Designing a minibinder for 3-dehydroquinate dehydratase

Target, 3-dehydroquinate dehydratase from Chromatiaceae: MKLLLIQGANLRSLGQRQGGDYDTPSAVELDATLRRHAERWDYSLEIVYTSSEGEAIDTVYDRVEVGIDGILANPGGFTYHSLALRDCLSYVAPPYIEIHLTNIDRRGIRSALSSAAVGVVHGFGVDSYLIGLEAMLRHLRHARFQDH

Starting binder: RRDLIRFRIIFPDDGFRYDDGFSAVISLPYKDLDEDELEEVVREILRRVFGEDFDELVEIEFEN

Structure prediction before any mutation:
């Protein structure tokens, strides 16, 4: 199984300072945790950080062309207005699961991308990534059983 | 077209919690599974991430 995780706008600085968040790991620490999960459960995970919507779109199309099974993203700053990326995620065949660290309902945030998602996980802090990955693996297995 | 089915996970006050208060959300597609089956999917995911007893430490609410 081959999964793509897009870490969206402004997430390259994850865990570096304040904001209102509690002690969040750095991007390097998070990546290491996610790669250990991929090794433990024997799947391929590519993690791409980008703050450019156009680059995110091109990355999705490029990886779909070489054959990926699922797409995850924490959209970061893309959450608010990235409708071109939403259309890309809706158009491609691999399923999309969206991740947020914080509970976006409590923040009054409505994601521009979540209408393209087969699942959304938010409010578990960094564990939202692990939950999203587990949900994707389950979804891909479940989808194969639906094919009768 | 079916929208996602929401599950709210409510954490205990003196236990495991996140900066965003006492709850988090998992939304999954509602397909051929009934509510009990889909809740069990949510519980299985939580157990794989947090361990076998985690889903007994939280409340899970169906919010569709």
């Amino acid at each position: 199984m081959k999964l793509l995780l897009i870490q969206g706008a402004n997430l390259r600085s994850l865990g570096q300072r304040q904001g209102g968040d509690y002690d969040t790991p750095s991007a390097v620490e998070l990546d290491a945790t996610l790669r250990r999960h991929a090794e433990r459960w024997d799947y391929s995970l590519e993690i791409v950080y980008t703050s450019s919507e156009g680059e995110a779109i091109d990355t999705v199309y490029d990886r779909v062309e070489v054959g990926i099974d699922g797409i995850l993203a924490n959209p970061g700053g893309f959450t608010y207005h990235s409708l071109a990326l939403r259309d890309c995620l809706s158009y491609v065949a691999p399923p999309y699961i969206e991740i947020h660290l914080t509970n976006i309902d409590r923040r009054g945030i409505r994601s521009a991308l979540s209408s393209a998602a087969v699942g959304v996980v938010h409010g578990f802090g960094v564990d939202s990534y692990l939950i999203g990955l587990e949900a994707m693996l389950r979804h891909l297995r479940h989808a194969r059983f639906q094919d009768h | 077209r079916r929208d996602l089915i929401r599950f709210r996970i409510i954490f205990p006050d003196d236990g495991f919690r996140y900066d965003d208060g006492f709850s988090a959300v998992i939304s999954l597609p509602y397909k051929d599974l009934d509510e009990d089956e889909l809740e069990e999917v949510v519980r299985e995911i939580l157990r794989r991430v947090f361990g076998e007893d985690f889903d007994e430490l939280v409340e899970i609410e169906f919010e569709n």

Every structure and binding effect described here is computed, not measured.

1. Q: How does the starting binder fare with isoleucine in place of Leu4, tyrosine in place of Ala24, tryptophan in place of Pro29 and asparagine in place of Leu33? A: Predicted binding is greatly reduced, so the start remains the incumbent. No reliable complex emerges. Binder strand residue Ala24 lies against target Gly123 and Phe124, where a ring may not fit, though the other substitutions could share the blame.

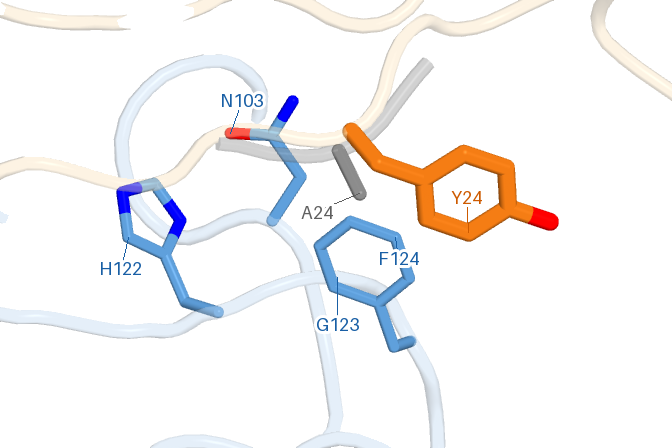
Tyrosine in place of Ala24, with the old side chain gray, the new one orange and target residues, including Gly123 and Phe124, blue. Only one of the repeated predictions is pictured each time, with dashes for its possible hydrogen bonds; the discussion ignores those that don't recur across predictions.

2. Q: What about tryptophan in place of Leu4, isoleucine in place of Ser27 and serine in place of Asp32? A: Predicted affinity decreases. The binder's loop loses Leu4's packing against target Val118 and Gly119. Position 27 keeps its hydrogen bond to target Val120, which needs only backbone atoms.

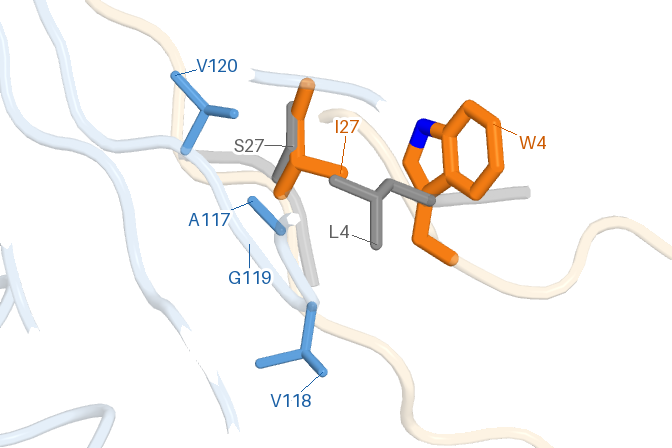
Isoleucine in place of Ser27 and tryptophan in place of Leu4, with target Ala117 through Val120.

3. Q: What follows from glycine in place of Asp20, asparagine in place of Val25, phenylalanine in place of Arg48 and histidine in place of Phe50? A: The modelled interface deteriorates sharply. The binder's placement becomes uncertain, perhaps because its first helix gives up both Arg48's salt bridge to target Glu134 and Phe50's nonpolar packing against target Phe124 and Ile131.

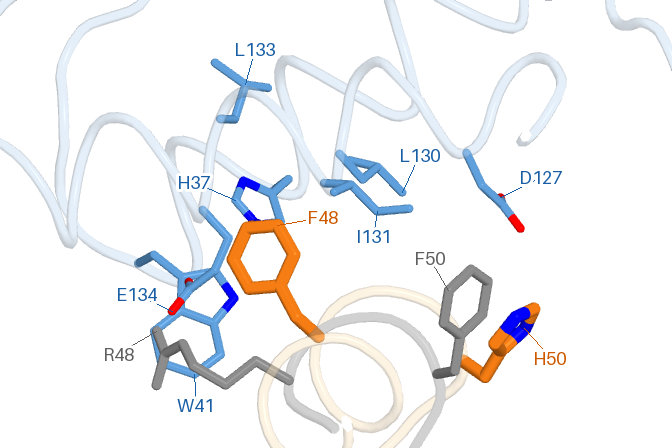
Phenylalanine in place of Arg48 and histidine in place of Phe50, with target Trp41, Ile131 and Glu134.

4. Q: How do leucine in place of Arg6, phenylalanine in place of Leu28 and alanine in place of Leu33 perform? A: They are predicted to weaken binding. Uncharged leucine cannot keep Arg6's salt bridge from the first strand to target Asp105, and the new ring only grazes target Val118.

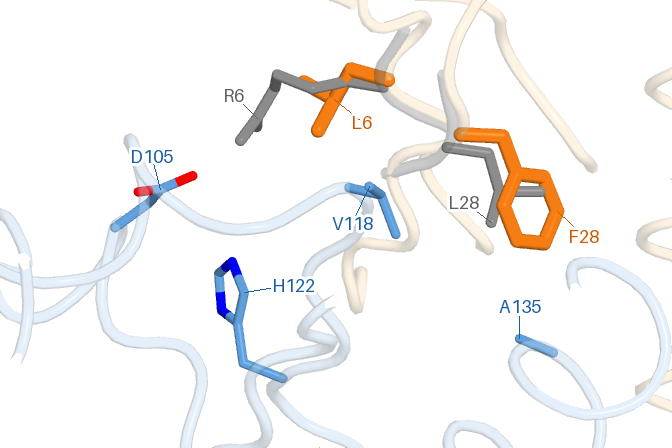
Phenylalanine in place of Leu28 and leucine in place of Arg6, with target Asp105 and Val118.

5. Q: What happens with tyrosine in place of Leu4, serine in place of Asp20 and leucine in place of Ala24? A: This step is expected to hurt badly. No dependable pose results. As in step 1, binder positions 4 and 24 change together, so crowding beside target Gly123 and Phe124 is plausible but not isolated.

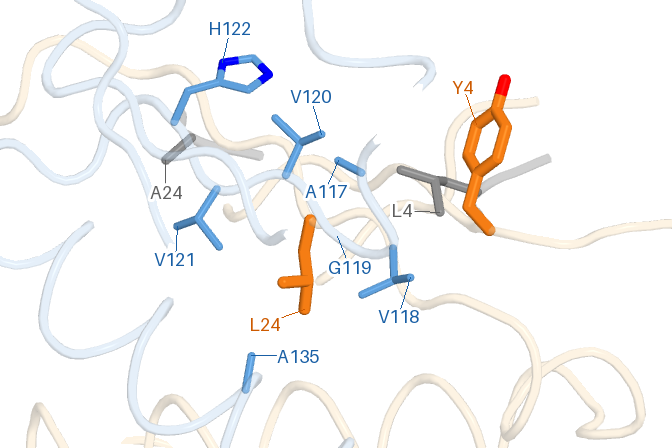
Leucine in place of Ala24 and tyrosine in place of Leu4, laid onto the incumbent's pose, with target Ala117 through His122.

6. Q: What is the effect of tyrosine in place of Arg6, phenylalanine in place of Asp19 and isoleucine in place of Arg48? A: Predicted binding is reduced. Salt bridges to target Asp105 and Glu134 vanish, as does packing against target Trp41. Binder Tyr30 gains contacts with target Arg138 and His139, apparently too little to compensate.

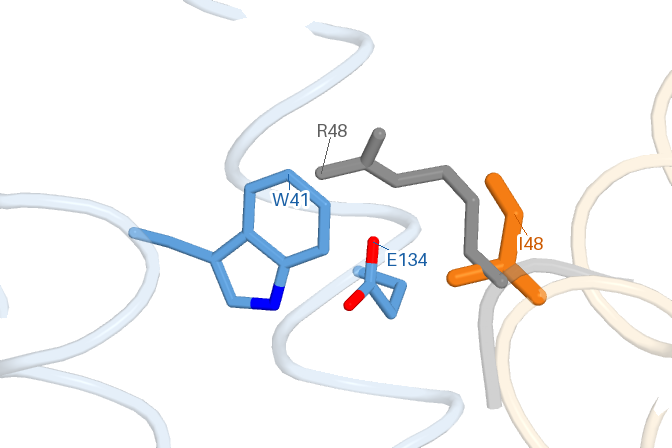
Isoleucine in place of Arg48, with target Trp41 and Glu134.

7. Q: What comes of tryptophan in place of Tyr18, valine in place of Asp19 and phenylalanine in place of Val49? A: Predicted affinity decreases steeply, and the binder cannot be placed reliably. In the incumbent, loop residue Tyr18 hydrogen-bonds to target Asp127, and helix residue Val49 rests against target Leu130, Ile131 and Glu134. Larger rings may disturb either fit.

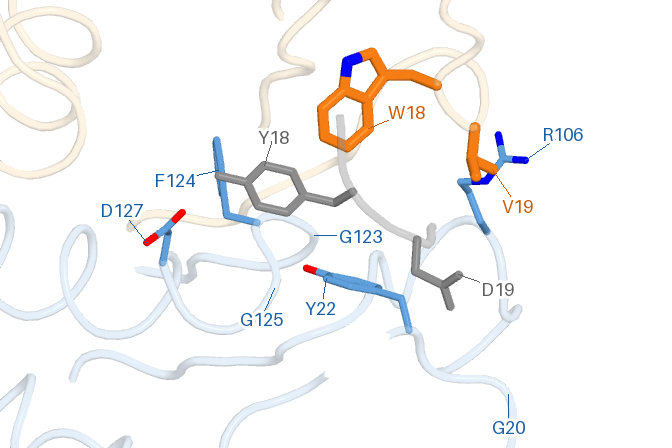
Tryptophan in place of Tyr18 and valine in place of Asp19, laid onto the incumbent's pose, with target Tyr22, Phe124 and Asp127.

8. Q: What about tyrosine in place of Arg2, methionine in place of Phe22 and glutamate in place of Ser23? A: Predicted binding is improved, and all three enter the incumbent. Where Arg2 has no stable contact, tyrosine lies against target Ala117 and Val118, a nonpolar loop patch suited to a ring. That may explain the gain, although Glu23, which keeps the backbone hydrogen bond to target Asn103, or Met22 could contribute.

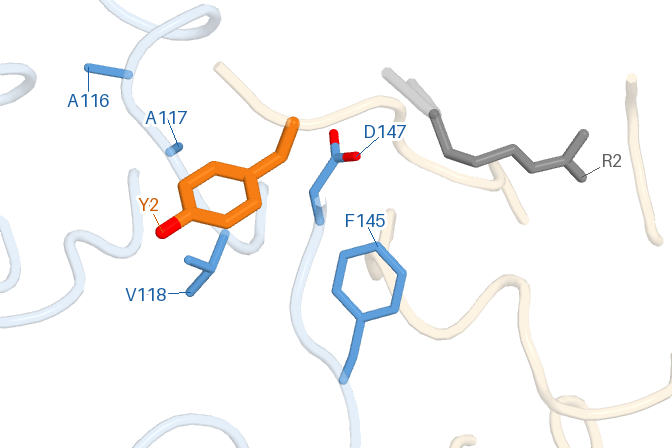
Tyrosine in place of Arg2, with the old binder laid onto the new pose beside target Ala116, Ala117 and Val118.

9. Q: How does the incumbent respond to tyrosine in place of Phe11, threonine in place of Val25, leucine in place of Lys31 and serine in place of Arg48? A: The modelled interface deteriorates greatly. Threonine preserves the contacts with target His122, tyrosine hydrogen-bonds to target Gly123, and leucine reaches target His139 and His142. Serine, however, abandons target Trp41 and trades the salt bridge to target Glu134 for a hydrogen bond, which may outweigh those additions.

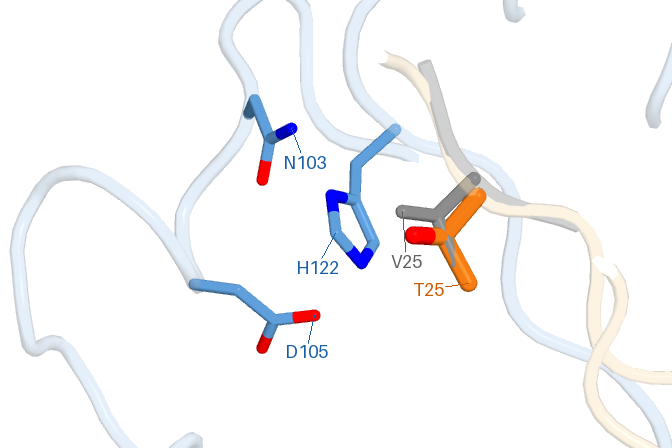
Threonine in place of Val25, with target Asn103, Asp105 and His122.

10. Q: What results from asparagine in place of Tyr2, phenylalanine in place of Leu4, tryptophan in place of Ile9 and lysine in place of Arg48? A: The set is predicted to weaken binding severely. Binder positions 2 and 4 release the target loop around Val118, and position 9 leaves target Phe124. Lysine stays positive yet loses the salt bridge to target Glu134 and the contact with target Trp41, suggesting that arginine's shape matters.

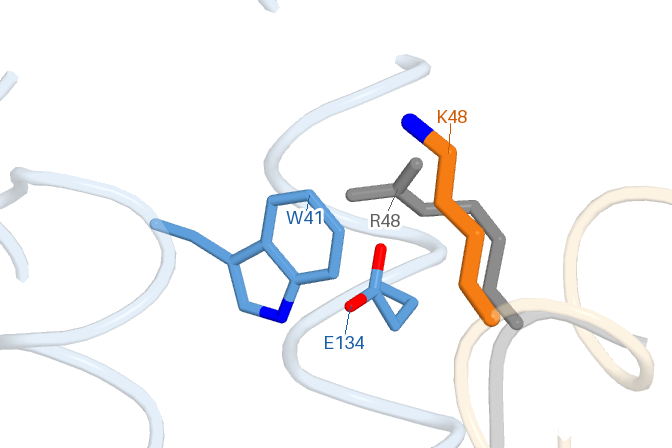
Lysine in place of Arg48, with target Trp41 and Glu134.

11. Q: How do valine in place of Ile9, isoleucine in place of Val41 and tyrosine in place of Phe50 fare? A: Together they are expected to hurt. The first two retain their target partners, Phe124 and Arg138. Tyrosine gains a hydrogen bond to target Asp127 but leaves target Phe124, while binder Tyr2 and Leu4 lose some packing. No single cause stands out.

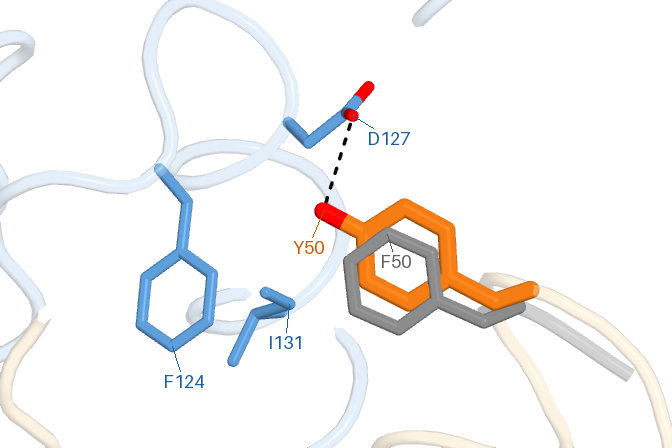
Tyrosine in place of Phe50, with target Phe124, Asp127 and Ile131.

12. Q: What happens with histidine in place of Tyr30, tyrosine in place of Glu44 and histidine in place of Phe50? A: Predicted affinity decreases. The binder loses Tyr30's hydrogen bond to target His139 and Glu44's salt bridge to target Arg138. The smaller, more polar ring at 50 hydrogen-bonds to target Asp127 but no longer covers target Phe124 or Ile131.

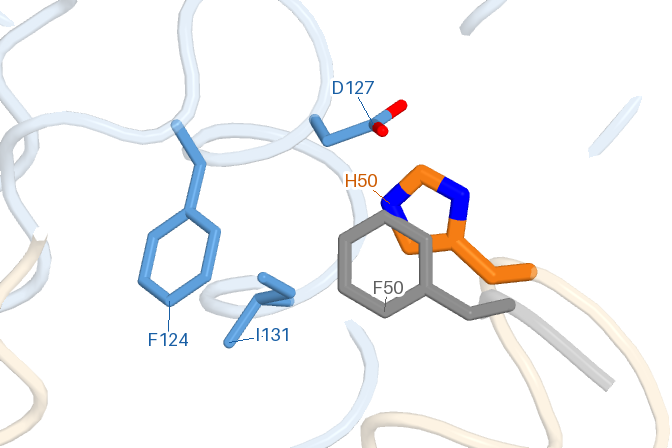
Histidine in place of Phe50, with target Phe124, Asp127 and Ile131.

13. Q: What follows from glycine in place of Arg17, asparagine in place of Asp20, valine in place of Ala24 and phenylalanine in place of Glu44? A: Predicted binding is sharply reduced, with no trustworthy pose. The charges that pair with target Asp127 and Arg138 are removed, and Asp20's contacts around target Asn103 may suffer. Position 24 again grows, consistent with crowding.

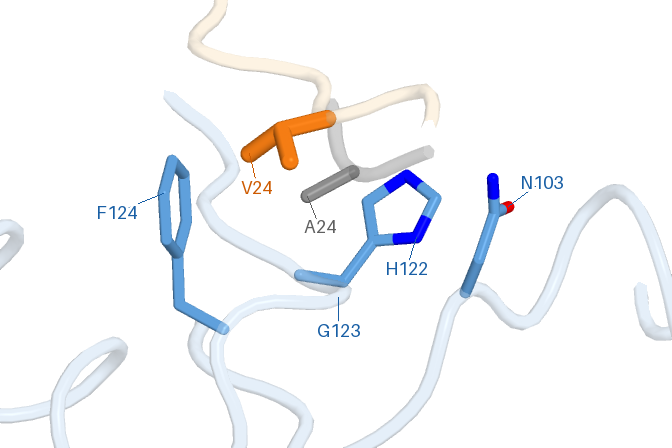
Valine in place of Ala24, with target Gly123 and Phe124.

14. Q: What is the effect of isoleucine in place of Phe11, glycine in place of Ala24 and alanine in place of Ser27? A: Predicted affinity increases, making this the incumbent. Isoleucine still meets target Phe124, and alanine keeps the backbone bond to target Val120. Glycine only brushes the target, but binder Met22 and Ile26 now reach target Phe124, while Tyr18 leaves it. Removing a methyl group may let the strand settle, though that substitution is not tested alone.

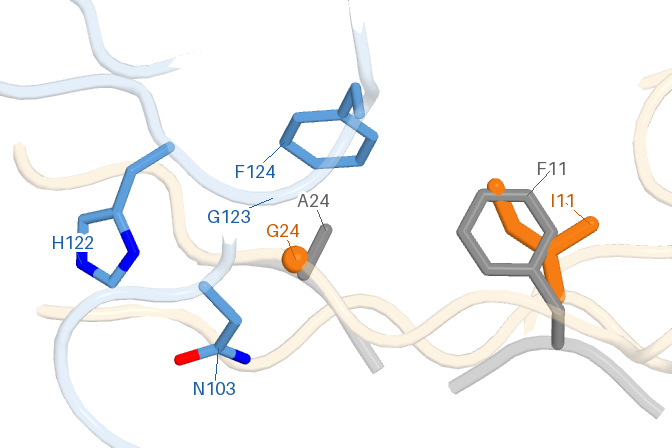
Glycine in place of Ala24 and isoleucine in place of Phe11, with target His122, Gly123 and Phe124.

15. Q: What about aspartate in place of Glu23, proline in place of Glu44, valine in place of Leu46 and tyrosine in place of Phe50? A: This step is predicted to weaken binding greatly. Aspartate keeps a salt bridge to target Arg106, but proline forfeits the one to target Arg138 and may distort the helix. Binder positions 46 and 50 both lose target Ile131.

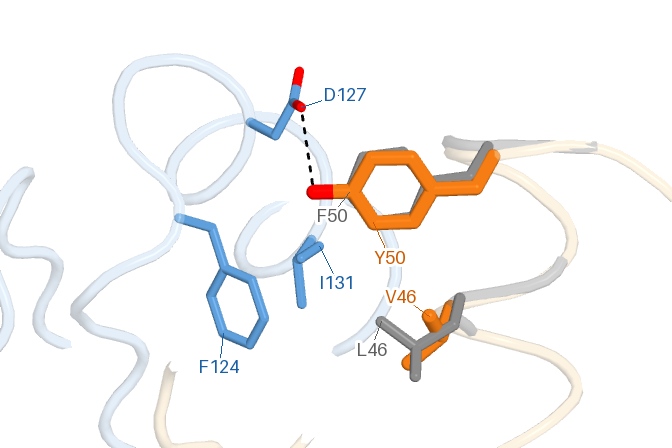
Tyrosine in place of Phe50 and valine in place of Leu46, with target Asp127 and Ile131.

16. Q: What comes of arginine in place of Tyr2, methionine in place of Ile45 and leucine in place of Phe50? A: The modelled interface deteriorates severely. Arginine gives up tyrosine's contact with target Val118, and neither new helix residue packs against target Ile131. Poorer cover of these nonpolar side chains is a likely cause.

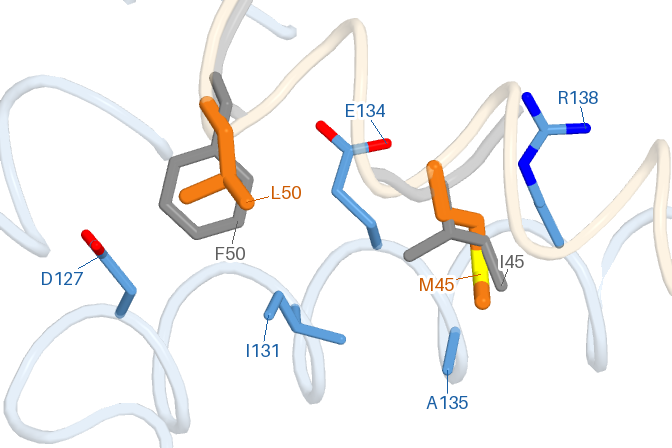
Methionine in place of Ile45 and leucine in place of Phe50, with target Asp127, Ile131 and Ala135.

17. Q: How do asparagine in place of Leu28, methionine in place of Glu44 and aspartate in place of Glu63 perform? A: They are expected to hurt greatly, and the complex becomes uncertain. Methionine cannot form a salt bridge with target Arg138. Binder Leu28 hardly meets the target, so a polar residue there might instead unsettle the binder's fold.

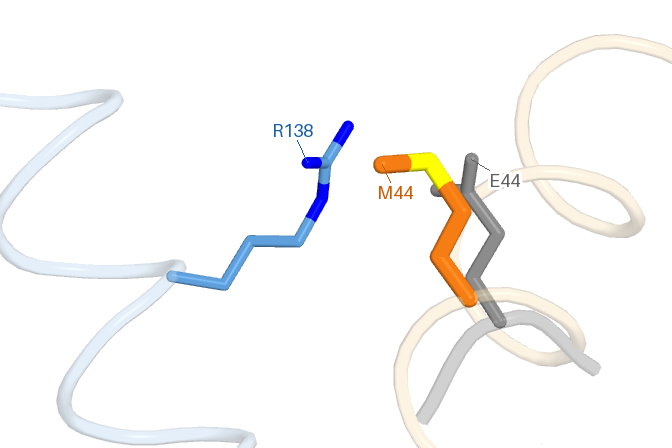
Methionine in place of Glu44, with target Arg138.

18. Q: What results from serine in place of Asp34, isoleucine in place of Val41, tyrosine in place of Phe50 and isoleucine in place of Phe54? A: The modelled interface improves, and all four are carried forward. Binder Ile41 stays against target Arg138, while Tyr50 trades packing on target Ile131 for a hydrogen bond to target Asp127. Both also appear in the unsuccessful step 11, and positions 34 and 54 make no lasting target contact, so the contacts leave this gain unexplained.

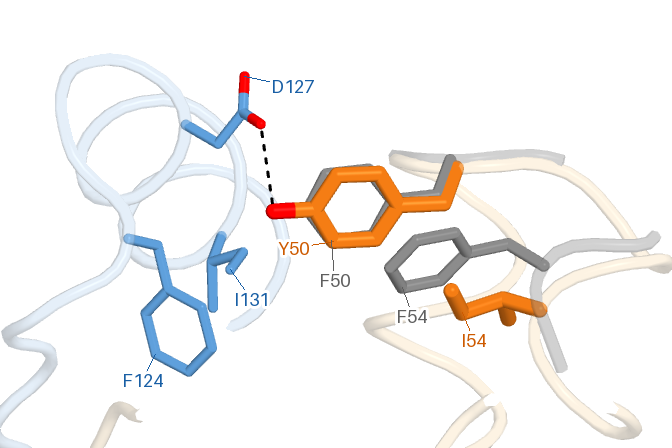
Tyrosine in place of Phe50 and isoleucine in place of Phe54, with target Phe124, Asp127 and Ile131.

19. Q: What happens with methionine in place of Tyr2, glutamate in place of Ile26 and phenylalanine in place of Ile41? A: Predicted affinity decreases sharply, and no convincing pose is found. Binder strand residue Ile26 sits against target Phe124 and Ile131, where burying a charge is probably costly, though the other substitutions may add to the loss.

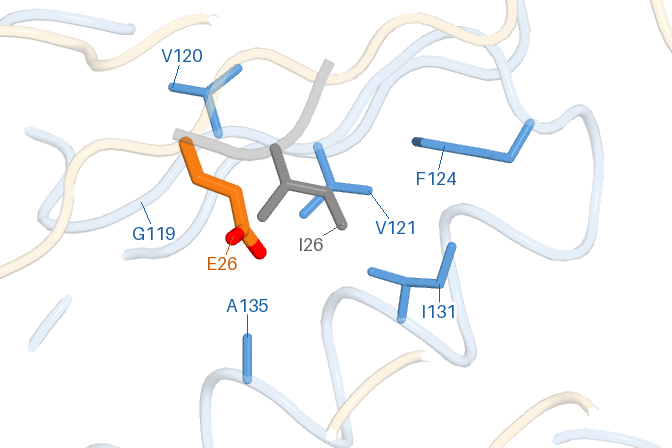
Glutamate in place of Ile26, laid onto the incumbent's pose, with target Val121, Phe124 and Ile131.

The best design combines steps 8, 14 and 18, with a confidently modelled interface and predicted binding greatly improved over the start: RYDLIRFRIIIPDDGFRYDDGMEGVIALPYKDLSEDELEEIVREILRRVYGEDIDELVEIEFEN

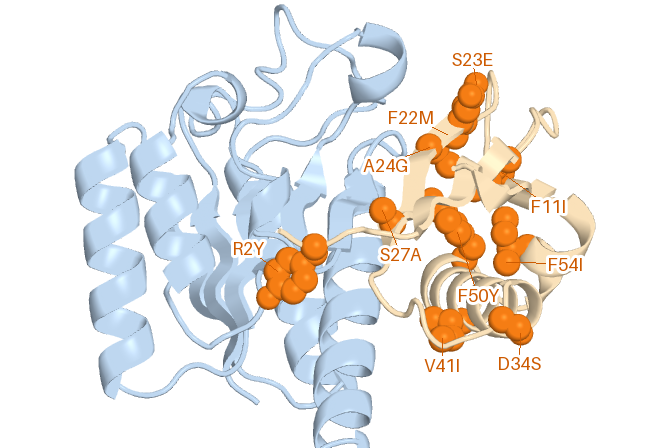
The final complex, with the target pale blue, the binder pale orange and side chains that differ from the start as orange spheres.

Because substitutions always come in groups, this target's preferences are inferred. The predictions favor a binder strand whose backbone at positions 23, 25 and 27 hydrogen-bonds to target Asn103, His122 and Val120, with a tiny residue at 24. They favor nonpolar side chains at binder positions 9, 11, 22, 26, 45 and 49 over the target patch around Phe124 and Ile131, and binder Tyr2 and Leu4 against the target loop around Val118. Binder position 50 takes phenylalanine or tyrosine, depending on context.

Around that core, the predictions favor salt bridges from binder Arg6, Glu23, Glu44 and Arg48 to target Asp105, Arg106, Arg138 and Glu134, respectively. They disfavor anything larger than alanine at binder position 24, a negative charge at 26, and replacing Tyr2, Leu4, Arg6, Glu44 or Arg48. An added hydrogen bond alone is no assurance of better predicted binding.